The target is a YhcH/YjgK/YiaL family protein from Seleniivibrio. The site addressed by this nanobody combines several strands, a short helical segment and neighbouring loops.

Target sequence: MAIVTVLDELINACADETVKKYLLSLKDEKSDAVRRIRSFSQPTFERFQITDSIFAIEQSFDTKDRELCFFESHRNYIDIQIIIDGSEQMELCRIEKLETDVPFDAGKDLIKYKLTDNASKLAFSGFDCAVYFPADAHLCVAKLGETSTVYKTVLKVPADGTFQAIFPNTFA

Starting nanobody: QLQLVESGGGLVQAGGSMRLSCAASGSIIGYEVGWHRQAPGKQRELVAAIRNDRIVYDDSVKGRFTISRDNTKNTVYLQMNSLKVEDTAVYYCARNPEYFNILFYWGQGTQVTVSS

This is the structural model for those sequences.
Amino acid sequence: MAIVTVLDELINACADETVKKYLLSLKDEKSDAVRRIRSFSQPTFERFQITDSIFAIEQSFDTKDRELCFFESHRNYIDIQIIIDGSEQMELCRIEKLETDVPFDAGKDLIKYKLTDNASKLAFSGFDCAVYFPADAHLCVAKLGETSTVYKTVLKVPADGTFQAIFPNTFA
Amino acid sequence: QLQLVESGGGLVQAGGSMRLSCAASGSIIGYEVGWHRQAPGKQRELVAAIRNDRIVYDDSVKGRFTISRDNTKNTVYLQMNSLKVEDTAVYYCARNPEYFNILFYWGQGTQVTVSS
């Protein structure tokens, strides 16, 4: 079940010191993480390895019209999406309610779904967070009113019990 | 890797018309595909894009420009009418990769110059 929260709650709930150090760094404008993310030209992303099994997709982009976006899901990884700066509309829908557009690609860990108007719409800004599990299809990059430049990181956590080990008490 | 080849650019007088074409080496069905432009000293900006049955135009070109596609030829067109000097730019065809909605495959660009 998807989680909508804020960065401070993730930090407080985090039991892994390496992941917690990364999350804390996102609040520090002088940290290597924030300096990397704010240095990006639009559009762009870079992979950053956090632990042996957990990595981040650090990214920057301008939001676009919802009509150009799509729903997606992942089978092998849980997304922890964290806004550093900017405003973004995300959307959430259960995979069983969606029509598949592109079947599962194991190499990319990705399923794409046809756009629907019957999804939950979520307004995100600086330090808002979402956790998307494999059954949580999500649409990202949509503008929230006006076009915004977004600075964002997406932690990819293996969907094998790792998330529950890192966050043992927060989401019971 | 997907290749995108733009054609149809050149010199045109203000008030004139021009049609750009973008031939893709692979499918455009189901992808975001369209046109972006970059004027000298400015950042690249979206002009028009299409995904499935949905079309988006930048406000500065609405009513003057029309995007269309031919799925059988994997080709995207931009019909530009009532051209203004401000439309002078390099026009790039773009299609997103299958898995990364913030990235694009880009063509090399075609120059459009609108003279007064």

All structures and outcomes here were computed, by modelling each complex and scoring its interface, and none was measured. Numbering is sequential along each chain and follows no antibody scheme.

At the start, binder E32 in CDR1 formed a salt bridge with target K64, while CDR2 gathered around target E67 and L68. CDR3 made backbone hydrogen bonds to target K64 and K112 and lay against target F45, F61, F70 and V141. Each trial edited the baseline, meaning the best design so far.

## Trial 1: positions 51 and 54

R51->W/R54->F was predicted to weaken binding greatly and was dropped. Binder R51 had rested on target L68 and F70, and binder R54 on target E67 and L115. The aromatic replacements instead gathered around target V102 and D105 as the pose shifted, and CDR3 lost its backbone hydrogen bonds. The new packing apparently could not replace the original anchoring.

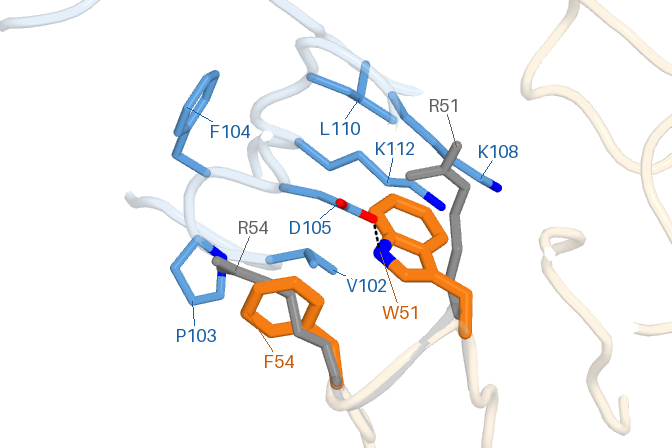
R51->W/R54->F near target V102, D105 and K108, with the old binder laid onto the new pose; old side chains are gray, new ones orange and target residues blue. Throughout, dashed lines are the polar contacts of just the one model drawn; the discussion ignores those that don't recur across predictions.

## Trial 2: positions 32 and 101

E32->K/N101->M was far inferior by the score and was discarded. The variant could not be placed reliably, so its contacts are unknown. Lysine put a positive charge where binder E32 had paired with target K64, which suggests repulsion, but methionine may also have contributed.

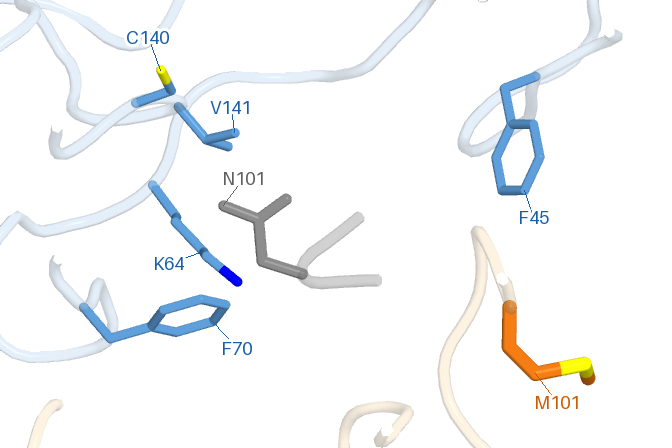
N101->M near target K64, F70 and V141, with the variant laid onto the earlier pose.

## Trial 3: positions 54 and 101

R54->G/N101->Q was predicted to be strongly deleterious, leaving the baseline unchanged. Again the modelled placement was uncertain. Glycine removed the side chain that had lain against target E67 and L115, while glutamine lengthened the one beside target F70.

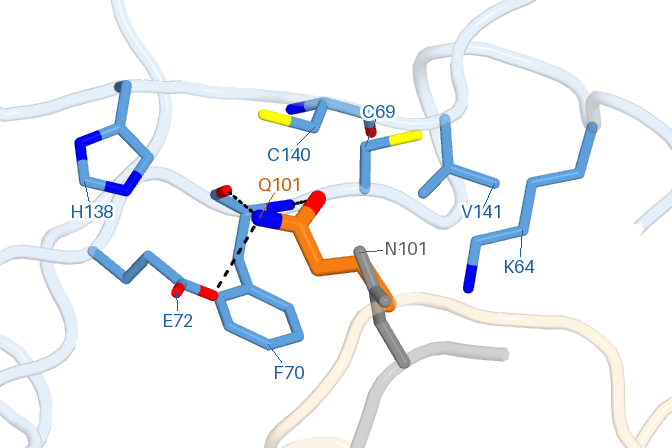
N101->Q with target K64, F70, H138 and V141.

## Trial 4: position 101

N101->Q alone was predicted to be neutral and was not kept. Glutamine preserved the contacts with target K64, F70 and V141, adding packing against target C69 and a hydrogen bond to the target F70 backbone for no net gain. This points to R54->G, alone or in combination, as the problem in trial 3.

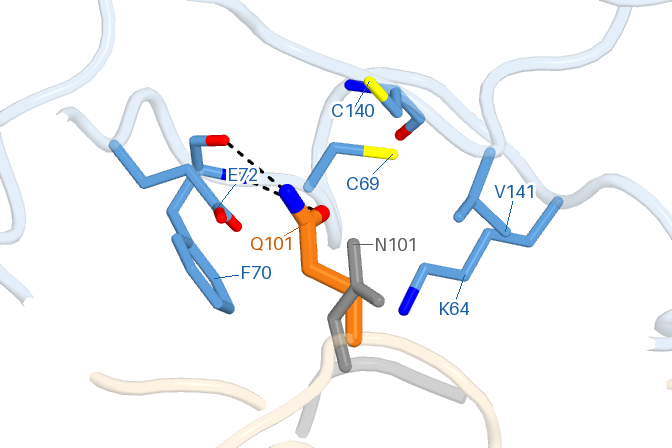
N101->Q with target K64, C69, F70 and V141.

## Trial 5: positions 32 and 50

A large loss of predicted binding followed E32->D/I50->V, which was rejected. No dependable pose emerged. Both edits shortened a side chain by one carbon. Binder I50 had only grazed target L68, so a plausible explanation is that aspartate reached target K64 poorly, although neither edit was tested alone.

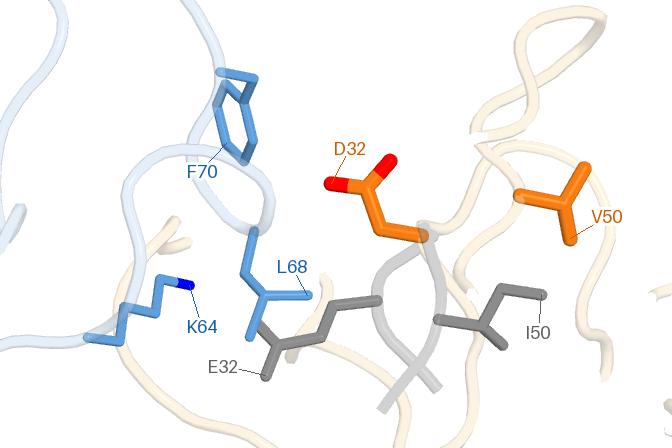
E32->D/I50->V with target K64, L68 and F70.

## Trial 6: position 30

G30->S was predicted to be beneficial and entered the baseline. Glycine had made no consistent contact, whereas serine formed a hydrogen bond with target D101. A small hydroxyl donor suits a carboxylate, and it probably gave CDR1 another attachment without crowding the interface.

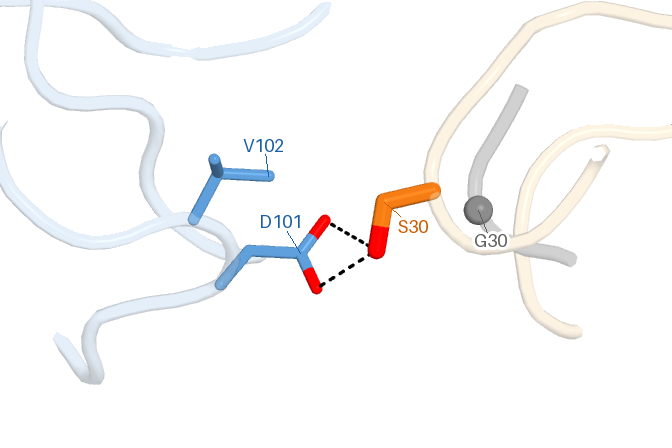
G30->S with target D101 and V102.

## Trial 7: position 102

I102->F was inferior by the score and was set aside. Isoleucine had contacted target F61 and V141; phenylalanine kept the former but traded the latter for target P43 and T44. Other contacts appeared, including a salt bridge from binder R54 to target E67. Losing target V141 may have outweighed these gains.

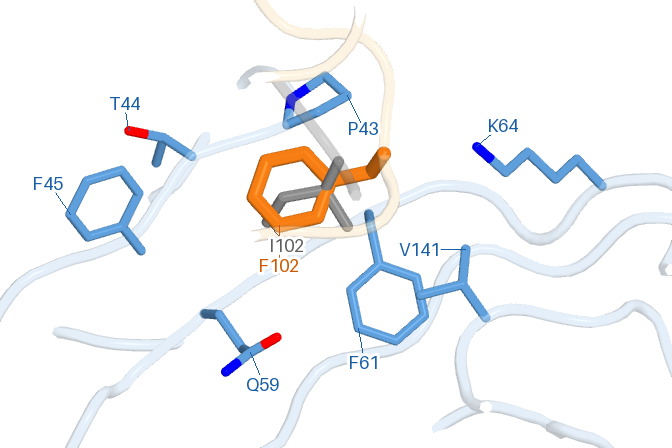
I102->F with target P43, T44, F61 and V141.

## Trial 8: position 99

Y99->V was predicted to weaken binding, so tyrosine stayed. Valine retained the packing against target K108 and also reached target L110, while binder N101 gained a hydrogen bond to the target C140 backbone. These contacts do not explain the decline.

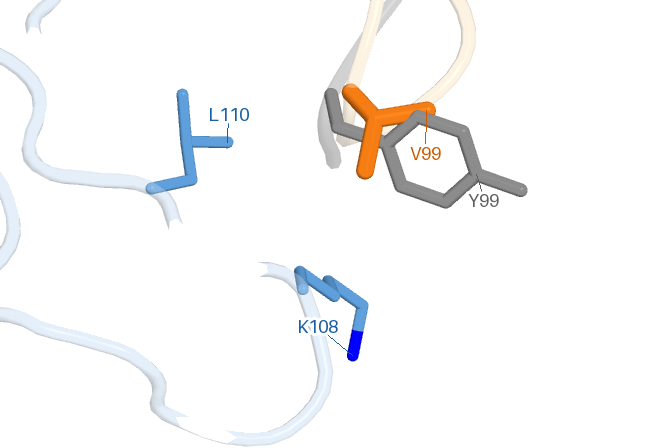
Y99->V with target K108 and L110.

## Trial 9: position 54

R54->L was predicted to be highly deleterious and was dropped. Arginine had stretched along target E67 and L115, but leucine only brushed target E67. Binder S30 also lost its bond to target D101, and binder R51 left target F70. The long, charged side chain seems to have helped seat both CDR1 and CDR2, despite lying near the like charge of target R66.

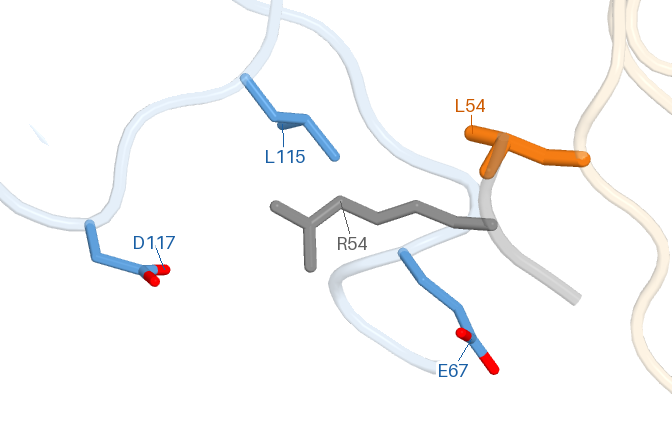
R54->L with target E67, L115 and D117.

## Trial 10: position 101

By the score, N101->F was far inferior, and the baseline stood. Asparagine had sat against target F70 with a backbone hydrogen bond to target K64. Phenylalanine found no lasting partner, the pose moved, and binder E98 switched its salt bridge from target K108 to K112. The ring was probably too bulky for this position.

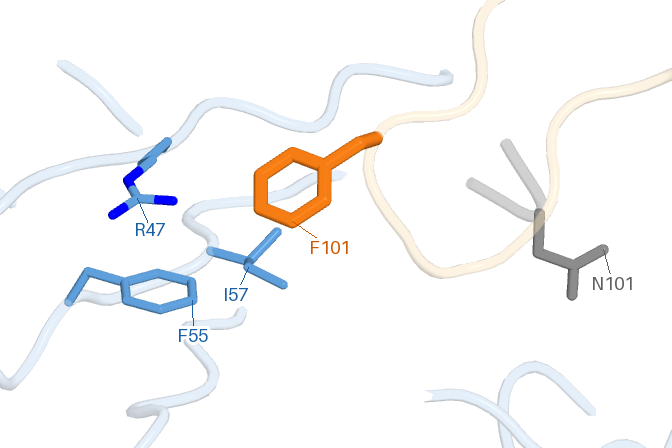
N101->F with target R47, F55 and I57, the old binder laid onto the new pose.

## Trial 11: position 101

N101->Q, now in a binder carrying S30, was predicted to be deleterious and was not adopted. Glutamine kept the contacts with target K64 and F70, reached target V141 and hydrogen-bonded to target E72. Nothing there accounts for the loss. The same edit had been neutral in trial 4, so its effect may depend on the surrounding sequence.

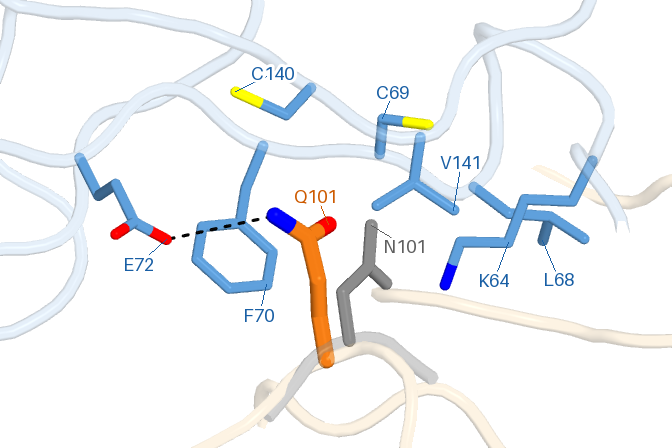
N101->Q with target K64, F70, E72 and V141.

## Trial 12: positions 50 and 99

I50->Y/Y99->K sharply weakened predicted binding and was discarded. The complex had no trustworthy arrangement. Lysine may have been repelled by target K108, against which binder Y99 had rested, or tyrosine may have been too large at binder position 50. The two effects cannot be separated.

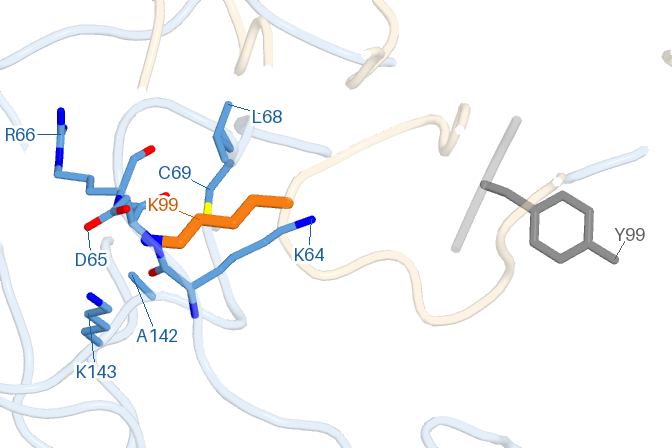
Y99->K with target K64, D65, R66 and L68, the variant laid onto the earlier pose.

## Trial 13: position 96

N96->E was predicted to strengthen binding and was carried forward. Asparagine had made only glancing contact with target K64, while glutamate formed a salt bridge with target K112. Binder E98 lost its salt bridge with target K108, but the exchange appears to have been worthwhile, giving a nearly idle position a partner on this lysine-rich surface.

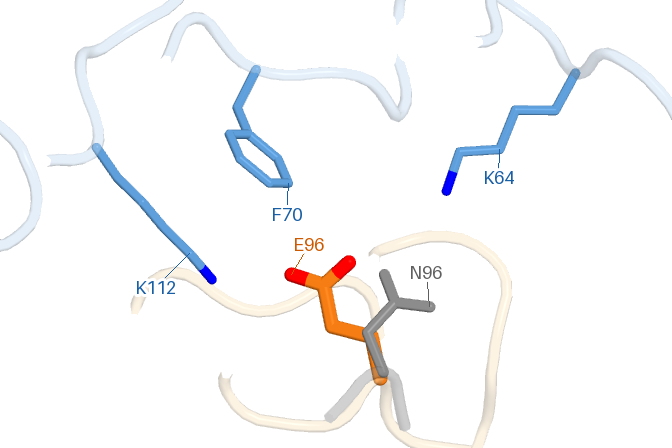
N96->E with target K64, F70 and K112.

## Trial 14: positions 32 and 52

E32->L/N52->R was inferior by the score and was rejected. Leucine lay against target K64 and L68 but could not form glutamate's salt bridge. Arginine replaced binder N52's hydrogen bond to target D101 with a salt bridge, and binder S30 lost its bond to that residue. Either the missing charge or competition for the aspartate could explain the result.

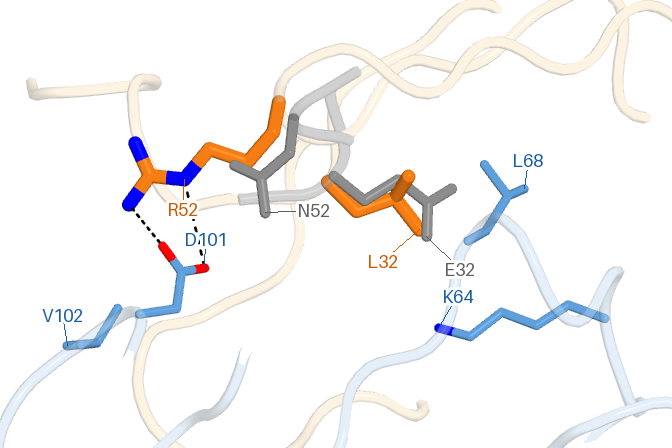
E32->L/N52->R with target K64, L68, D101 and V102.

## Trial 15: positions 51 and 54

R51->W/R54->W was predicted to be severely deleterious, so both arginines stayed. The binder adopted a different pose, with the tryptophans around target V102, and the hydrogen bond from binder R51 to the target L68 backbone disappeared. As in trial 1, paired aromatics seem to have drawn CDR2 away from the helical segment.

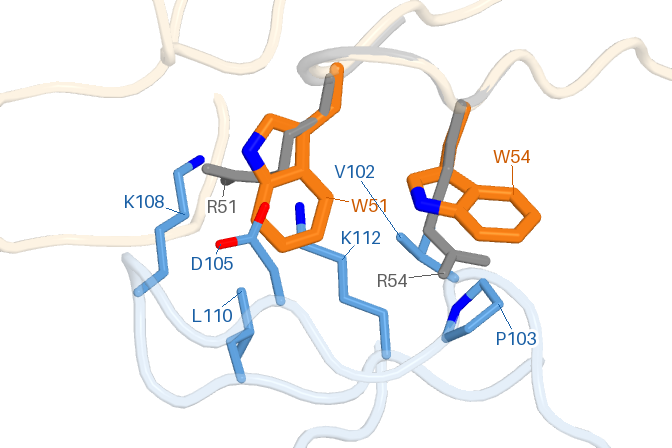
R51->W/R54->W with target V102, P103, D105 and K108, the old binder laid onto the new pose.

## Trial 16: position 30

The reversal S30->G was predicted to weaken binding, and serine was retained. Glycine gave up the hydrogen bond to target D101, leaving only faint contact with target D101, V102 and K112. Together with trial 6, this supports the value of serine in two different baselines.

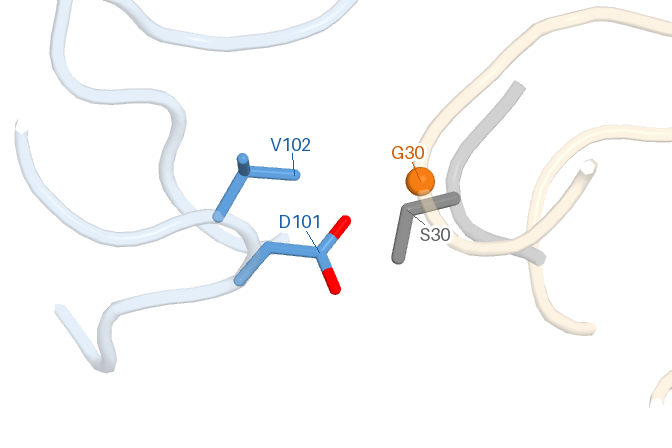
S30->G with target D101 and V102.

## Trial 17: positions 101 and 102

N101->Q/I102->F was superior by the score and became the baseline. Glutamine kept asparagine's contacts, added hydrogen bonds to target K64 and the C140 backbone, and reached target V141. Phenylalanine exchanged target P43 and F45 for T44 and Q59 while holding target F61 and, unlike in trial 7, V141. Binder F100 also gained contact with target I57.

Each edit had been deleterious alone on the previous baseline. The neighbours may have helped each other fit, but binder E96 had arrived in the meantime and could also have mattered.

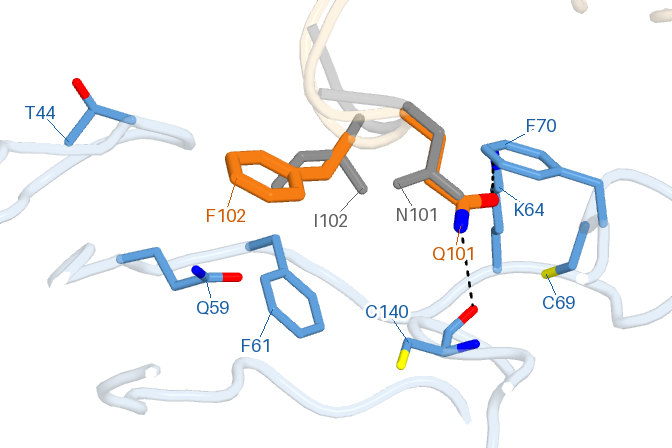
N101->Q/I102->F with target T44, Q59, F61, K64, F70 and C140.

## Trial 18: position 100

F100->Y left predicted binding essentially unchanged and was not kept. Both rings rested against target F45 and I57, and the added hydroxyl gained no partner. The aromatic ring appears to have supplied what this patch needed.

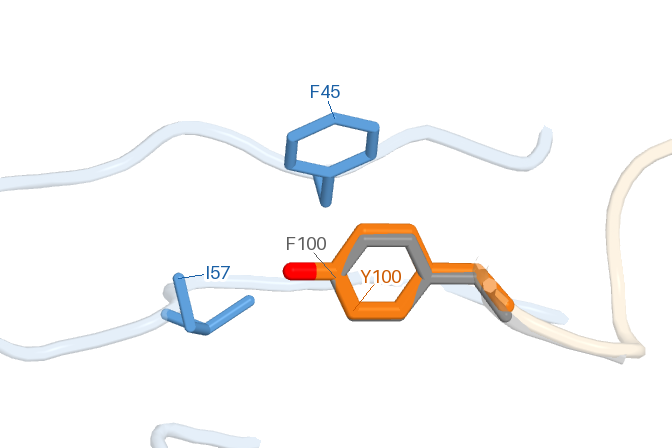
F100->Y with target F45 and I57.

## The final design

The best design came from trial 17. It carried G30->S/N96->E/N101->Q/I102->F, was far superior to the start by the score, and had a confidently predicted interface.

Final nanobody: QLQLVESGGGLVQAGGSMRLSCAASGSIISYEVGWHRQAPGKQRELVAAIRNDRIVYDDSVKGRFTISRDNTKNTVYLQMNSLKVEDTAVYYCAREPEYFQFLFYWGQGTQVTVSS

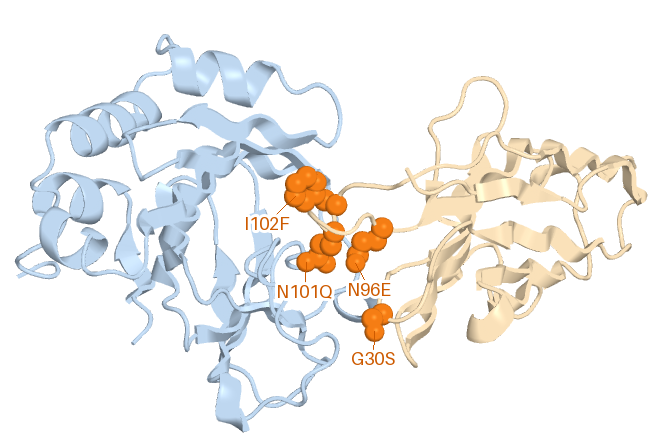
The whole final complex, with the target pale blue, the binder pale orange and side chains that differ from the start as orange spheres.

## What this target wants

The predictions favor polar anchors around a hydrophobic CDR3 contact. Binder glutamates at 32 and 96 pair with target K64 and K112, while binder S30 and N52 hydrogen-bond to target D101. Arginine is favored at binder 54, beside target E67 and L115. Binder R51 covers target L68 and F70, though it was never edited alone.

In CDR3, the predictions favor tyrosine at 99 against target K108, and phenylalanine or tyrosine at 100 against target F45 and I57. Binder 101 suits an amide beside target K64 and F70, and binder 102 a hydrophobic side chain reaching target F61 and V141. Glutamine and phenylalanine there were favored only together, in a binder carrying E96.

The predictions argue against paired aromatics at binder 51 and 54, leucine at 54, valine at 99 and phenylalanine at 101. Every replacement of binder E32 also fared worse, although always alongside another edit. Added contacts alone were a poor guide, and the largest predicted losses came when the pose moved, became uncertain or lost its hold around target E67.